# A minibinder at a strand of the GfcB/YjbF lipoprotein

The starting design was a 77-residue minibinder that laid its first strand alongside a strand of its target, the group 4 capsule polysaccharide lipoprotein GfcB/YjbF from Panacagrimonas perspica. All structures and outcomes described here were computed from a model and have not been verified by measurement.

Target sequence: MGSVGLMSDTLALVGKGKGKGYPRTRDEVTALPYAQLGLGRGGLEGPRGILVLADVLGEELVWISGNRVHIVTLRGRVVRTTGLHSDFAGTSFRGEDLWDLTDPARAALSATSLERIVRIEPGQAPAVKMSSLFAADGEERIEILGEAIDTIRYREEIDVPEWRWKAVNQWWLDPRTRMAWRSVQHLTPDQPPLLLEILKRPA

Starting binder sequence: MDQKFINELVDFAIEGLKKGDKVKFMFLFTDEDIEEIKKRIKEKEPNLKFKIIRPIGPKYGDKQYASLIIELEDENQ

This is the structural model for those sequences.
Amino acid sequence: MGSVGLMSDTLALVGKGKGKGYPRTRDEVTALPYAQLGLGRGGLEGPRGILVLADVLGEELVWISGNRVHIVTLRGRVVRTTGLHSDFAGTSFRGEDLWDLTDPARAALSATSLERIVRIEPGQAPAVKMSSLFAADGEERIEILGEAIDTIRYREEIDVPEWRWKAVNQWWLDPRTRMAWRSVQHLTPDQPPLLLEILKRPA
Amino acid sequence: MDQKFINELVDFAIEGLKKGDKVKFMFLFTDEDIEEIKKRIKEKEPNLKFKIIRPIGPKYGDKQYASLIIELEDENQ
């Protein structure tokens, strides 16, 4: 089976389009010596693939597949992509994201907001402003490849007036570290949301 | 980087700085892009005291993908 089989599994971004399974078992994920990100290109119900951590640059994680899809995350938020229908070419932030909200009163109230300018490719509008409001949304025990994980949920209400578009991101954060174990992130209105799940944590 | 986008980033930064927010840009920048952003902030808001922090990022020729963090200077710095 060797490295060819592993590279073949690593290169598969999305499964066969049949459902919610990943192309690796928990044992296979655990045995591999690198961090792995589950990616679904249809939210929780879409087909799923696996990306591998190729680079760590400060807090930025670069996840790659063999089919040329790259995703860069900042503490779990997608900030740059290549190979999607519409890509984030870059992101600017103003305000605080979920990982910056260490005060529980601020995190529990909808008074905290994040503003982004995102450059989209390909497209007619090279940059677009996105506004987010956050609200705590309870606790949930989730399962990722057979591993049970206690999480705190957050909703992120996104407003993009330039596109007359609103969306709701969902986040499942570790209650101790605030690492995002799972998220459903809407990038643009012309593609389905992305499901991201940590299958094996970065070292 | 095109001049219109640089102006959009500058205005975004100024608005954040005036609120006391930390501003983060995650794009490919040349050294010239970074200096131009700094210059235009100073021209538009000469009384704002701010610093730009450039963490290490991946390098593509003479460009580097990195976060630029722009924030108000501490008074004791």
């Amino acid at each position: 089976m060797g490295s060819v089989g592993l590279m073949s599994d690593t290169l598969a971004l999305v499964g066969k389009g049949k459902g919610k399974g990943y192309p690796r078992t928990r044992d296979e994920v655990t045995a591999l010596p690198y961090a792995q990100l589950g990616l679904g290109r249809g939210g929780l119900e879409g087909p799923r693939g696996i990306l591998v951590l190729a680079d760590v640059l400060g807090e930025e994680l670069v996840w790659i597949s063999g089919n040329r899809v790259h995703i860069v995350t900042l503490r779990g938020r997608v900030v740059r992509t290549t190979g999607l229908h519409s890509d984030f070419a870059g992101t600017s932030f103003r305000g605080e994201d979920l990982w910056d909200l260490t005060d529980p009163a601020r995190a529990a109230l909808s008074a905290t907001s994040l503003e982004r300018i995102v450059r989209i490719e390909p497209g007619q509008a090279p940059a677009v402003k996105m506004s987010s409001l956050f609200a705590a949304d309870g606790e949930e025990r989730i399962e990722i490849l057979g591993e049970a994980i206690d999480t705190i949920r957050y909703r992120e209400e996104i407003d993009v007036p330039e596109w007359r578009w609103k969306a709701v991101n969902q986040w499942w954060l570790d209650p101790r570290t605030r690492m995002a174990w799972r998220s459903v992130q809407h990038l643009t209105p012309d593609q389905p949301p992305l499901l991201l799940e940590i299958l094996k944590r970065p070292a | 980087m095109d001049q219109k986008f640089i102006n959009e980033l500058v205005d975004f930064a100024i608005e954040g700085l005036k609120k006391g927010d930390k501003v983060k840009f995650m794009f490919l920048f040349t050294d010239e892009d970074i200096e131009e952003i700094k210059k235009r902030i100073k021209e538009k808001e000469p009384n704002l005291k701010f610093k730009i922090i450039r963490p290490i990022g991946p390098k593509y020729g003479d460009k580097q993908y990195a976060s630029l963090i722009i924030e108000l200077e501490d008074e004791n710095q």

Binder Lys24 and Met26 formed backbone hydrogen bonds with target Phe93 and Thr91, and Met26 also lay against target Glu60, Leu74, Val79 and Phe93. From the binder's first helix, Phe12 reached across the target segments Ser92–Arg94 and Glu115–Ile117. Salt bridges joined binder Asp2 to target Arg119 and binder Glu15 to target Arg94.

Each mutant was compared with the parent sequence, meaning the best design up to that point, and its mutations were kept only if it ranked better.

## Phe25Arg

Phe25Arg sharply decreased predicted affinity. In the parent, this first-strand phenylalanine rested on target Ser92, whereas the mutant could not be placed reliably on the target. A long, charged side chain may be hard to accommodate between the binder residues that pair with the target backbone.

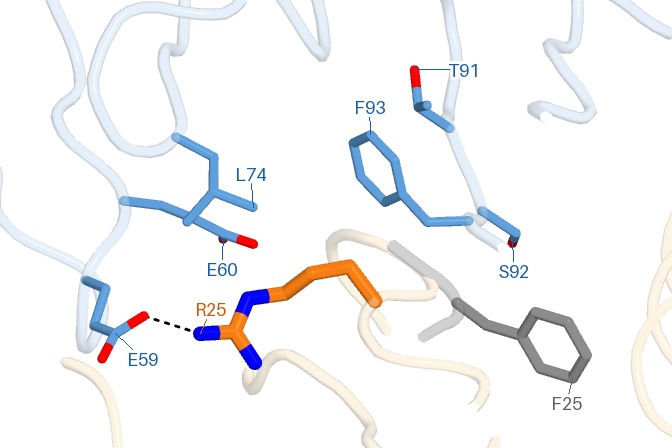
Phe25Arg, with the old side chain in gray, the new one in orange and target residues, including Thr91, Ser92 and Phe93, in blue. Here and below, any dashes link polar atoms that lie close in one sampled model; some don't hold up in repeat predictions, and the text doesn't count them.

## Phe12Leu + Gly16His

Phe12Leu + Gly16His was predicted to be severely damaging. Binder Phe12 had spanned two target strands, while Gly16, a helical turn away, only grazed target Arg94. No dependable binding arrangement emerged for the mutant. Either the loss of the broad ring or crowding by histidine could have been responsible.

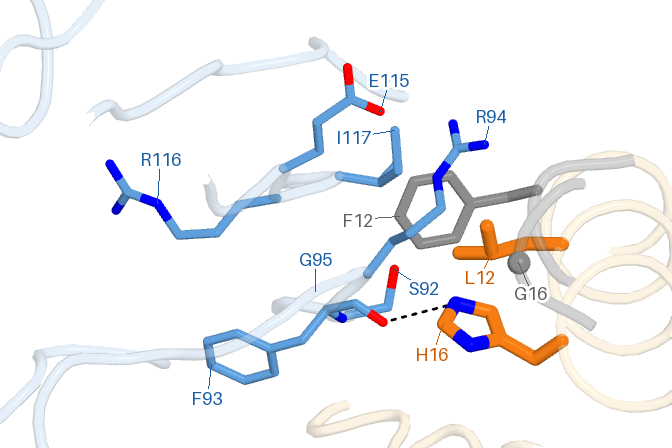
Phe12Leu + Gly16His beside target Ser92–Gly95 and Glu115–Ile117.

## Tyr65Lys

The Tyr65Lys mutant ranked worse. Neither side chain at this position in the binder's third strand made a persistent target contact, and a salt bridge even appeared between binder Lys24 and target Asp100. The contacts did not explain the decline.

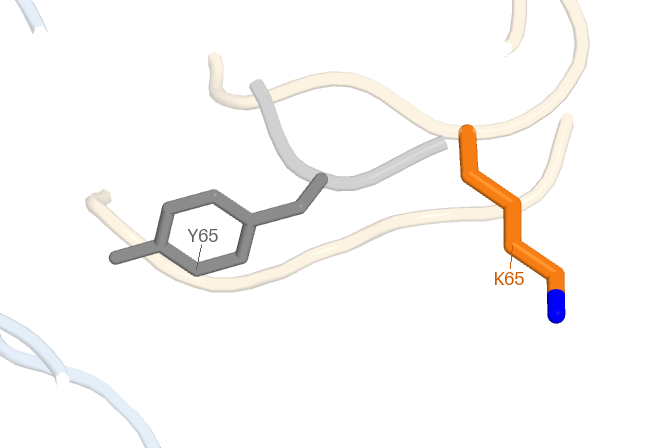
Tyr65Lys, with the old binder superimposed on the new pose and no target residue near enough to draw.

## Phe5His

Phe5His was computed to be unfavorable. On the binder's first helix, phenylalanine had touched target Arg119 and Ala127, but histidine kept only the Arg119 contact. The smaller, more polar ring probably covered this patch less well.

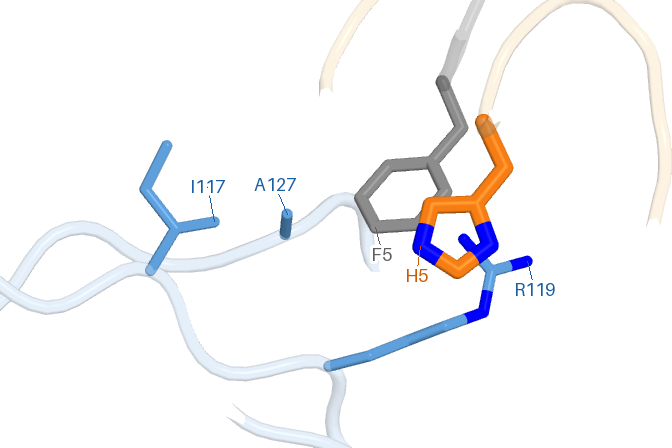
Phe5His with target Ile117, Arg119 and Ala127.

## Phe25Ala

Phe25Ala was predicted to be tolerated, ranking about level with the parent, which was retained. Alanine only brushed target Thr91 and Ser92, while binder Glu8 gained a hydrogen bond to the backbone of target Ala127. The ring's contact with Ser92 thus seemed dispensable, suggesting that the earlier penalty came from introducing arginine rather than from losing phenylalanine.

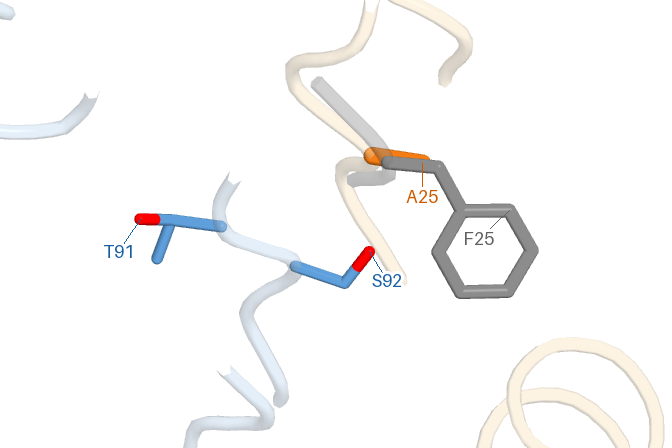
Phe25Ala next to target Thr91 and Ser92.

## Asp21Gln + Lys24Tyr

Predicted affinity increased with Asp21Gln + Lys24Tyr, and this mutant became the parent sequence. Binder loop residue 21 still lay against target Arg94, and strand residue 24 kept its packing and backbone hydrogen bond with target Phe93. Tyrosine may suit that aromatic neighbor better than lysine did, but the contacts were unchanged and neither mutation was tested alone.

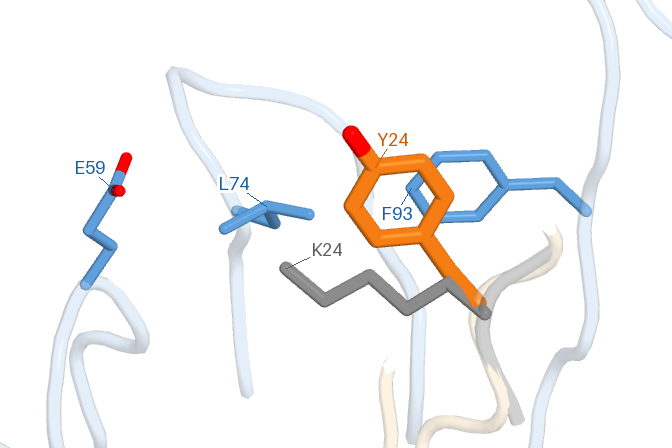
Lys24Tyr among target Glu59, Leu74 and Phe93.

## Glu8Thr

Glu8Thr left predicted affinity essentially unchanged and was not kept. This position on the binder's first helix traded a contact with target Ala127 for one with target Ile117, apparently an even exchange.

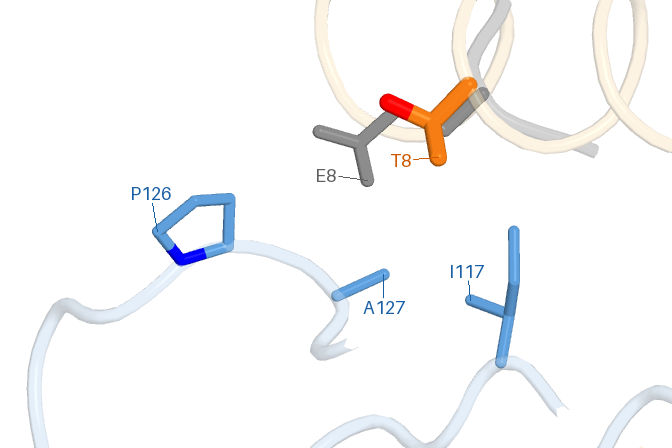
Glu8Thr with target Ile117, Pro126 and Ala127.

## Phe27Leu

The Phe27Leu mutant ranked about the same as the parent, so phenylalanine stayed. From the binder's first strand, the ring had stretched along target Ala89 through Ser92, whereas leucine reached only Gly90. A smaller hydrophobic group appeared sufficient despite its narrower footprint.

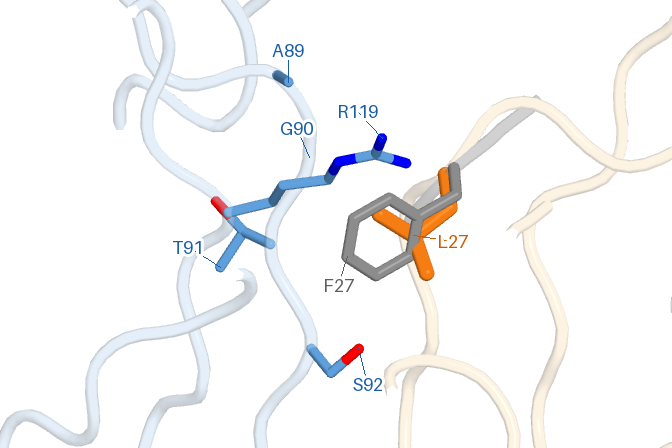
Phe27Leu beside target Ala89–Ser92 and Arg119.

## Lys22Glu + Val23Phe

Lys22Glu + Val23Phe was computed to be highly unfavorable. The original residues, where a binder loop enters the first strand, had only skimmed target Phe93 and Arg94, yet the mutant had no credible docked position. The charge reversal, the added bulk or both may have disturbed the approach to the paired strands.

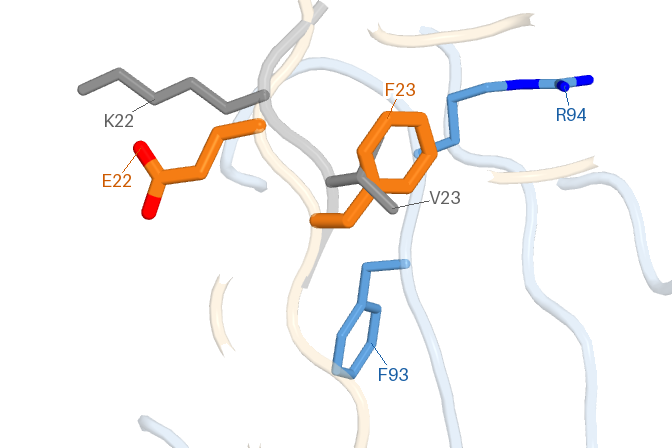
Lys22Glu + Val23Phe with target Phe93 and Arg94.

## Glu15Asp + Val23Trp

Predicted affinity fell steeply with Glu15Asp + Val23Trp. The shorter acid on the binder helix lost the salt bridge to target Arg94. Tryptophan, reaching much farther than valine, settled on target Ser92, Phe93, Arg94 and Ile117, while binder Phe12 lost its packing on Ser92 through Arg94. The indole seemed to displace Phe12, although that cost could not be separated from the lost salt bridge.

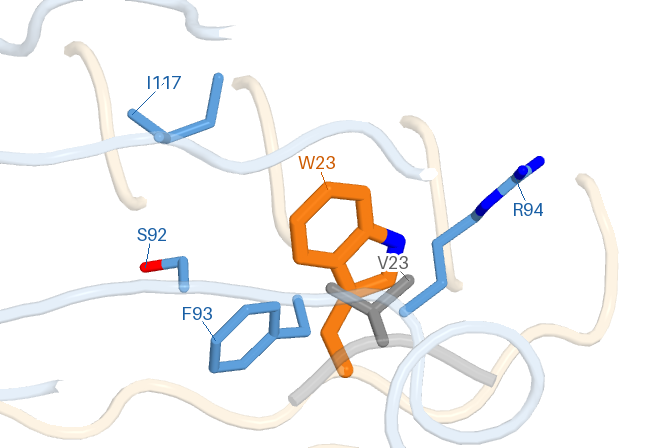
Val23Trp with target Ser92, Phe93, Arg94 and Ile117.

## Lys22Gly + Tyr60Trp

Lys22Gly + Tyr60Trp ranked far worse. Both binder loop positions had made only glancing contacts. Glycine now formed a backbone hydrogen bond with target Gly95, and tryptophan lay on target His70 and Val72, where tyrosine had been near target Asp55 and Arg80. These added contacts did not account for the result, though a loosened loop or a shifted binder might.

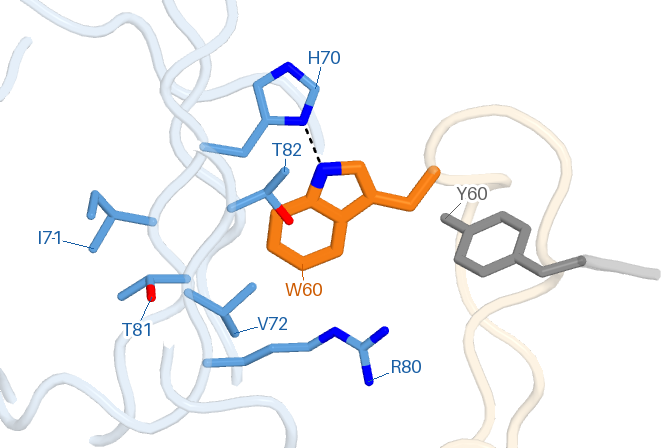
Tyr60Trp near target His70, Val72 and Arg80, with the old binder superimposed on the new pose.

## Pro55Lys

Pro55Lys was predicted to be advantageous and was carried forward. Proline, in the binder's second strand, had made no lasting target contact, and lysine only just reached target Glu59. A positive charge near that acid may have helped, as may the removal of a residue poorly suited to strands.

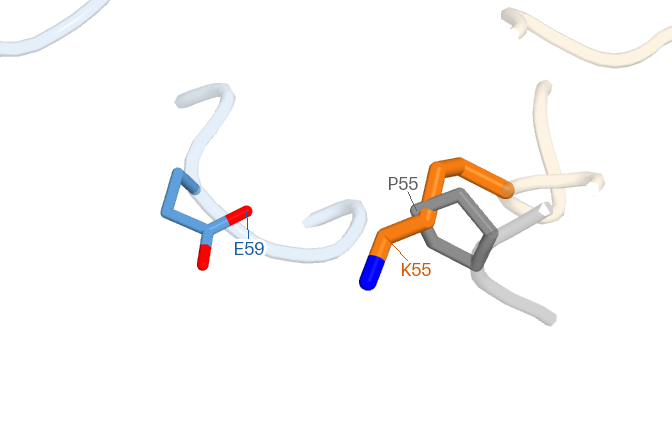
Pro55Lys and target Glu59.

## Gln64Tyr

The Gln64Tyr mutant ranked better and became the parent sequence. Neither residue at this third-strand position engaged the target consistently, although binder Met26 gained packing against target Thr91. The benefit was presumably indirect, perhaps reflecting the preference of tyrosine for strands.

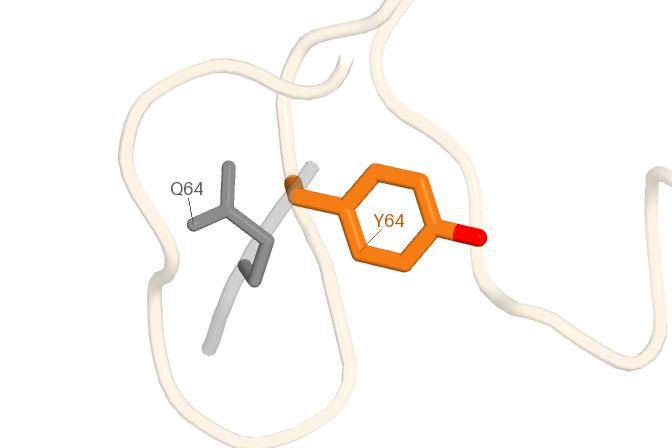
Gln64Tyr, with no target residue close enough to be shown.

## Phe27Trp + Pro58Glu

Phe27Trp + Pro58Glu was computed to be favorable, and both mutations were kept. Phenylalanine had covered target Gly90 through Ser92. Tryptophan lay along target Ala89 through Thr91, extended to Ile117 through Arg119 and formed a hydrogen bond with Ser92. Binder loop residue 58 had no stable contact in either parent or mutant.

At target Arg94, binder Gln21 gained a hydrogen bond, while binder Phe12 lost its backbone hydrogen bond and Glu15 its packing. The indole, a broad ring system with a hydrogen-bond donor, offered a plausible explanation for the gain, but its effect was not isolated.

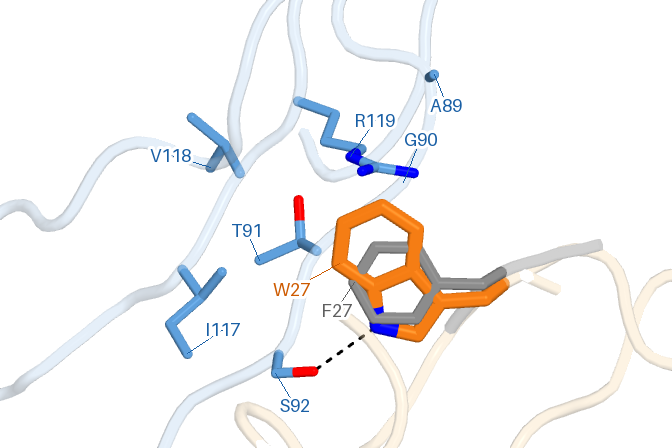
Phe27Trp with target Ala89–Ser92 and Ile117–Arg119.

## Gln21Lys + Val23Tyr

Gln21Lys + Val23Tyr greatly decreased predicted affinity. Lysine kept the contact with target Gly95 but lost glutamine's hydrogen bond to Arg94. Tyrosine, unlike valine, pressed against target Ser92 and Phe93 and hydrogen-bonded to the serine. Binder Phe12 lost contact with target Ser92 and Arg116, and binder Asp2 lost its salt bridge.

New packing of binder Glu15 on target Arg94 and binder Tyr65 on target Leu57 evidently did not compensate. An aromatic residue at position 23 again seemed to compete with Phe12, though the positive charge introduced near Arg94 may also have mattered.

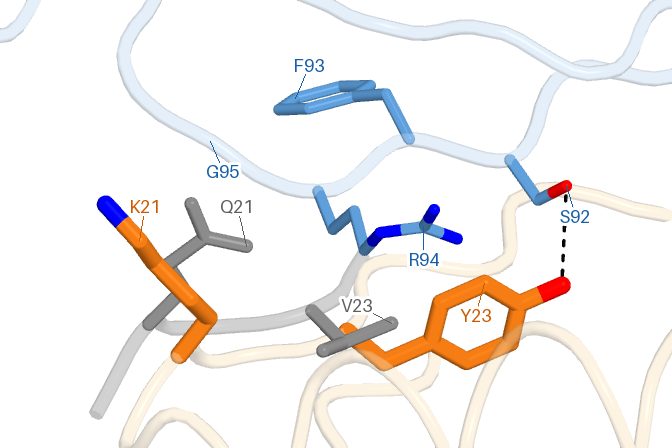
Gln21Lys + Val23Tyr along target Ser92–Gly95.

## Leu9Ile

Leu9Ile was predicted to be strongly damaging. Leucine, in the binder's first helix, had lightly touched target Ser92, and isoleucine made no sustained contact. The salt bridge from binder Asp2 to target Arg119 disappeared, as did the packing of binder Met26 and Trp27 on target Thr91 and Ala89, respectively. Branching close to the backbone may have altered how the helix sat against the binder's own sheet.

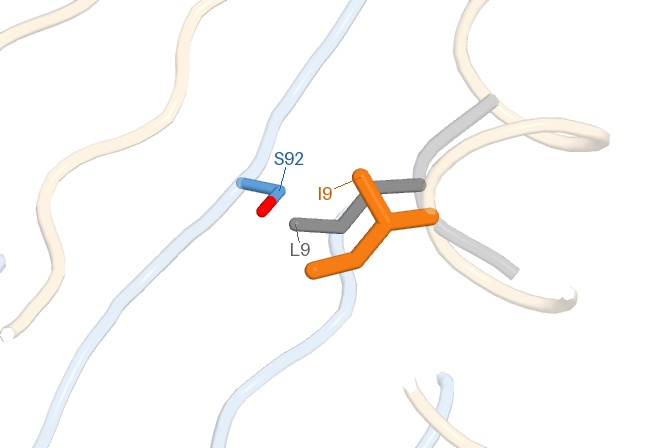
Leu9Ile and target Ser92.

## The resulting design and what the target favors

The best design carried Asp21Gln + Lys24Tyr + Phe27Trp + Pro55Lys + Pro58Glu + Gln64Tyr. It ranked far better than the starting design, and its interface was predicted with confidence.

Final binder sequence: MDQKFINELVDFAIEGLKKGQKVYFMWLFTDEDIEEIKKRIKEKEPNLKFKIIRKIGEKYGDKYYASLIIELEDENQ

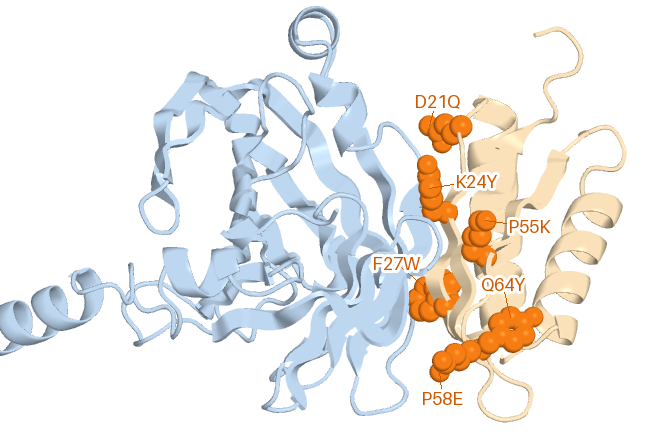
The whole final complex, with the target in pale blue, the binder in pale orange and side chains that differ from the start as orange spheres.

The predictions favor a binder strand that pairs through residues 24 and 26 with target Phe93 and Thr91 and carries large, mostly nonpolar side chains. Binder Tyr24 and Met26 covered the target patch around Leu74 and Phe93, while Trp27 reached across to target Ile117–Arg119, although the tyrosine and tryptophan each arrived with a second mutation. Away from this center, the predictions prefer binder Lys55 to proline and Tyr64 to glutamine.

On the helical side of the binder, they favor keeping Phe5 and Phe12 for aromatic packing and leucine at position 9. The best design also met target Arg119 with binder Asp2, and target Arg94 with binder Glu15 and Gln21. There appears to be some freedom at binder positions 8, 25 and 27, which tolerated threonine, alanine and leucine, respectively.

The predictions argue against arginine at binder position 25, histidine at 5, isoleucine at 9 and lysine at 65. On the less certain evidence of double mutants, they also favor leaving Gly16, Lys22 and Tyr60 alone and keeping position 23 as small as valine, since large aromatic residues there appeared to gain target contacts at the expense of Phe12.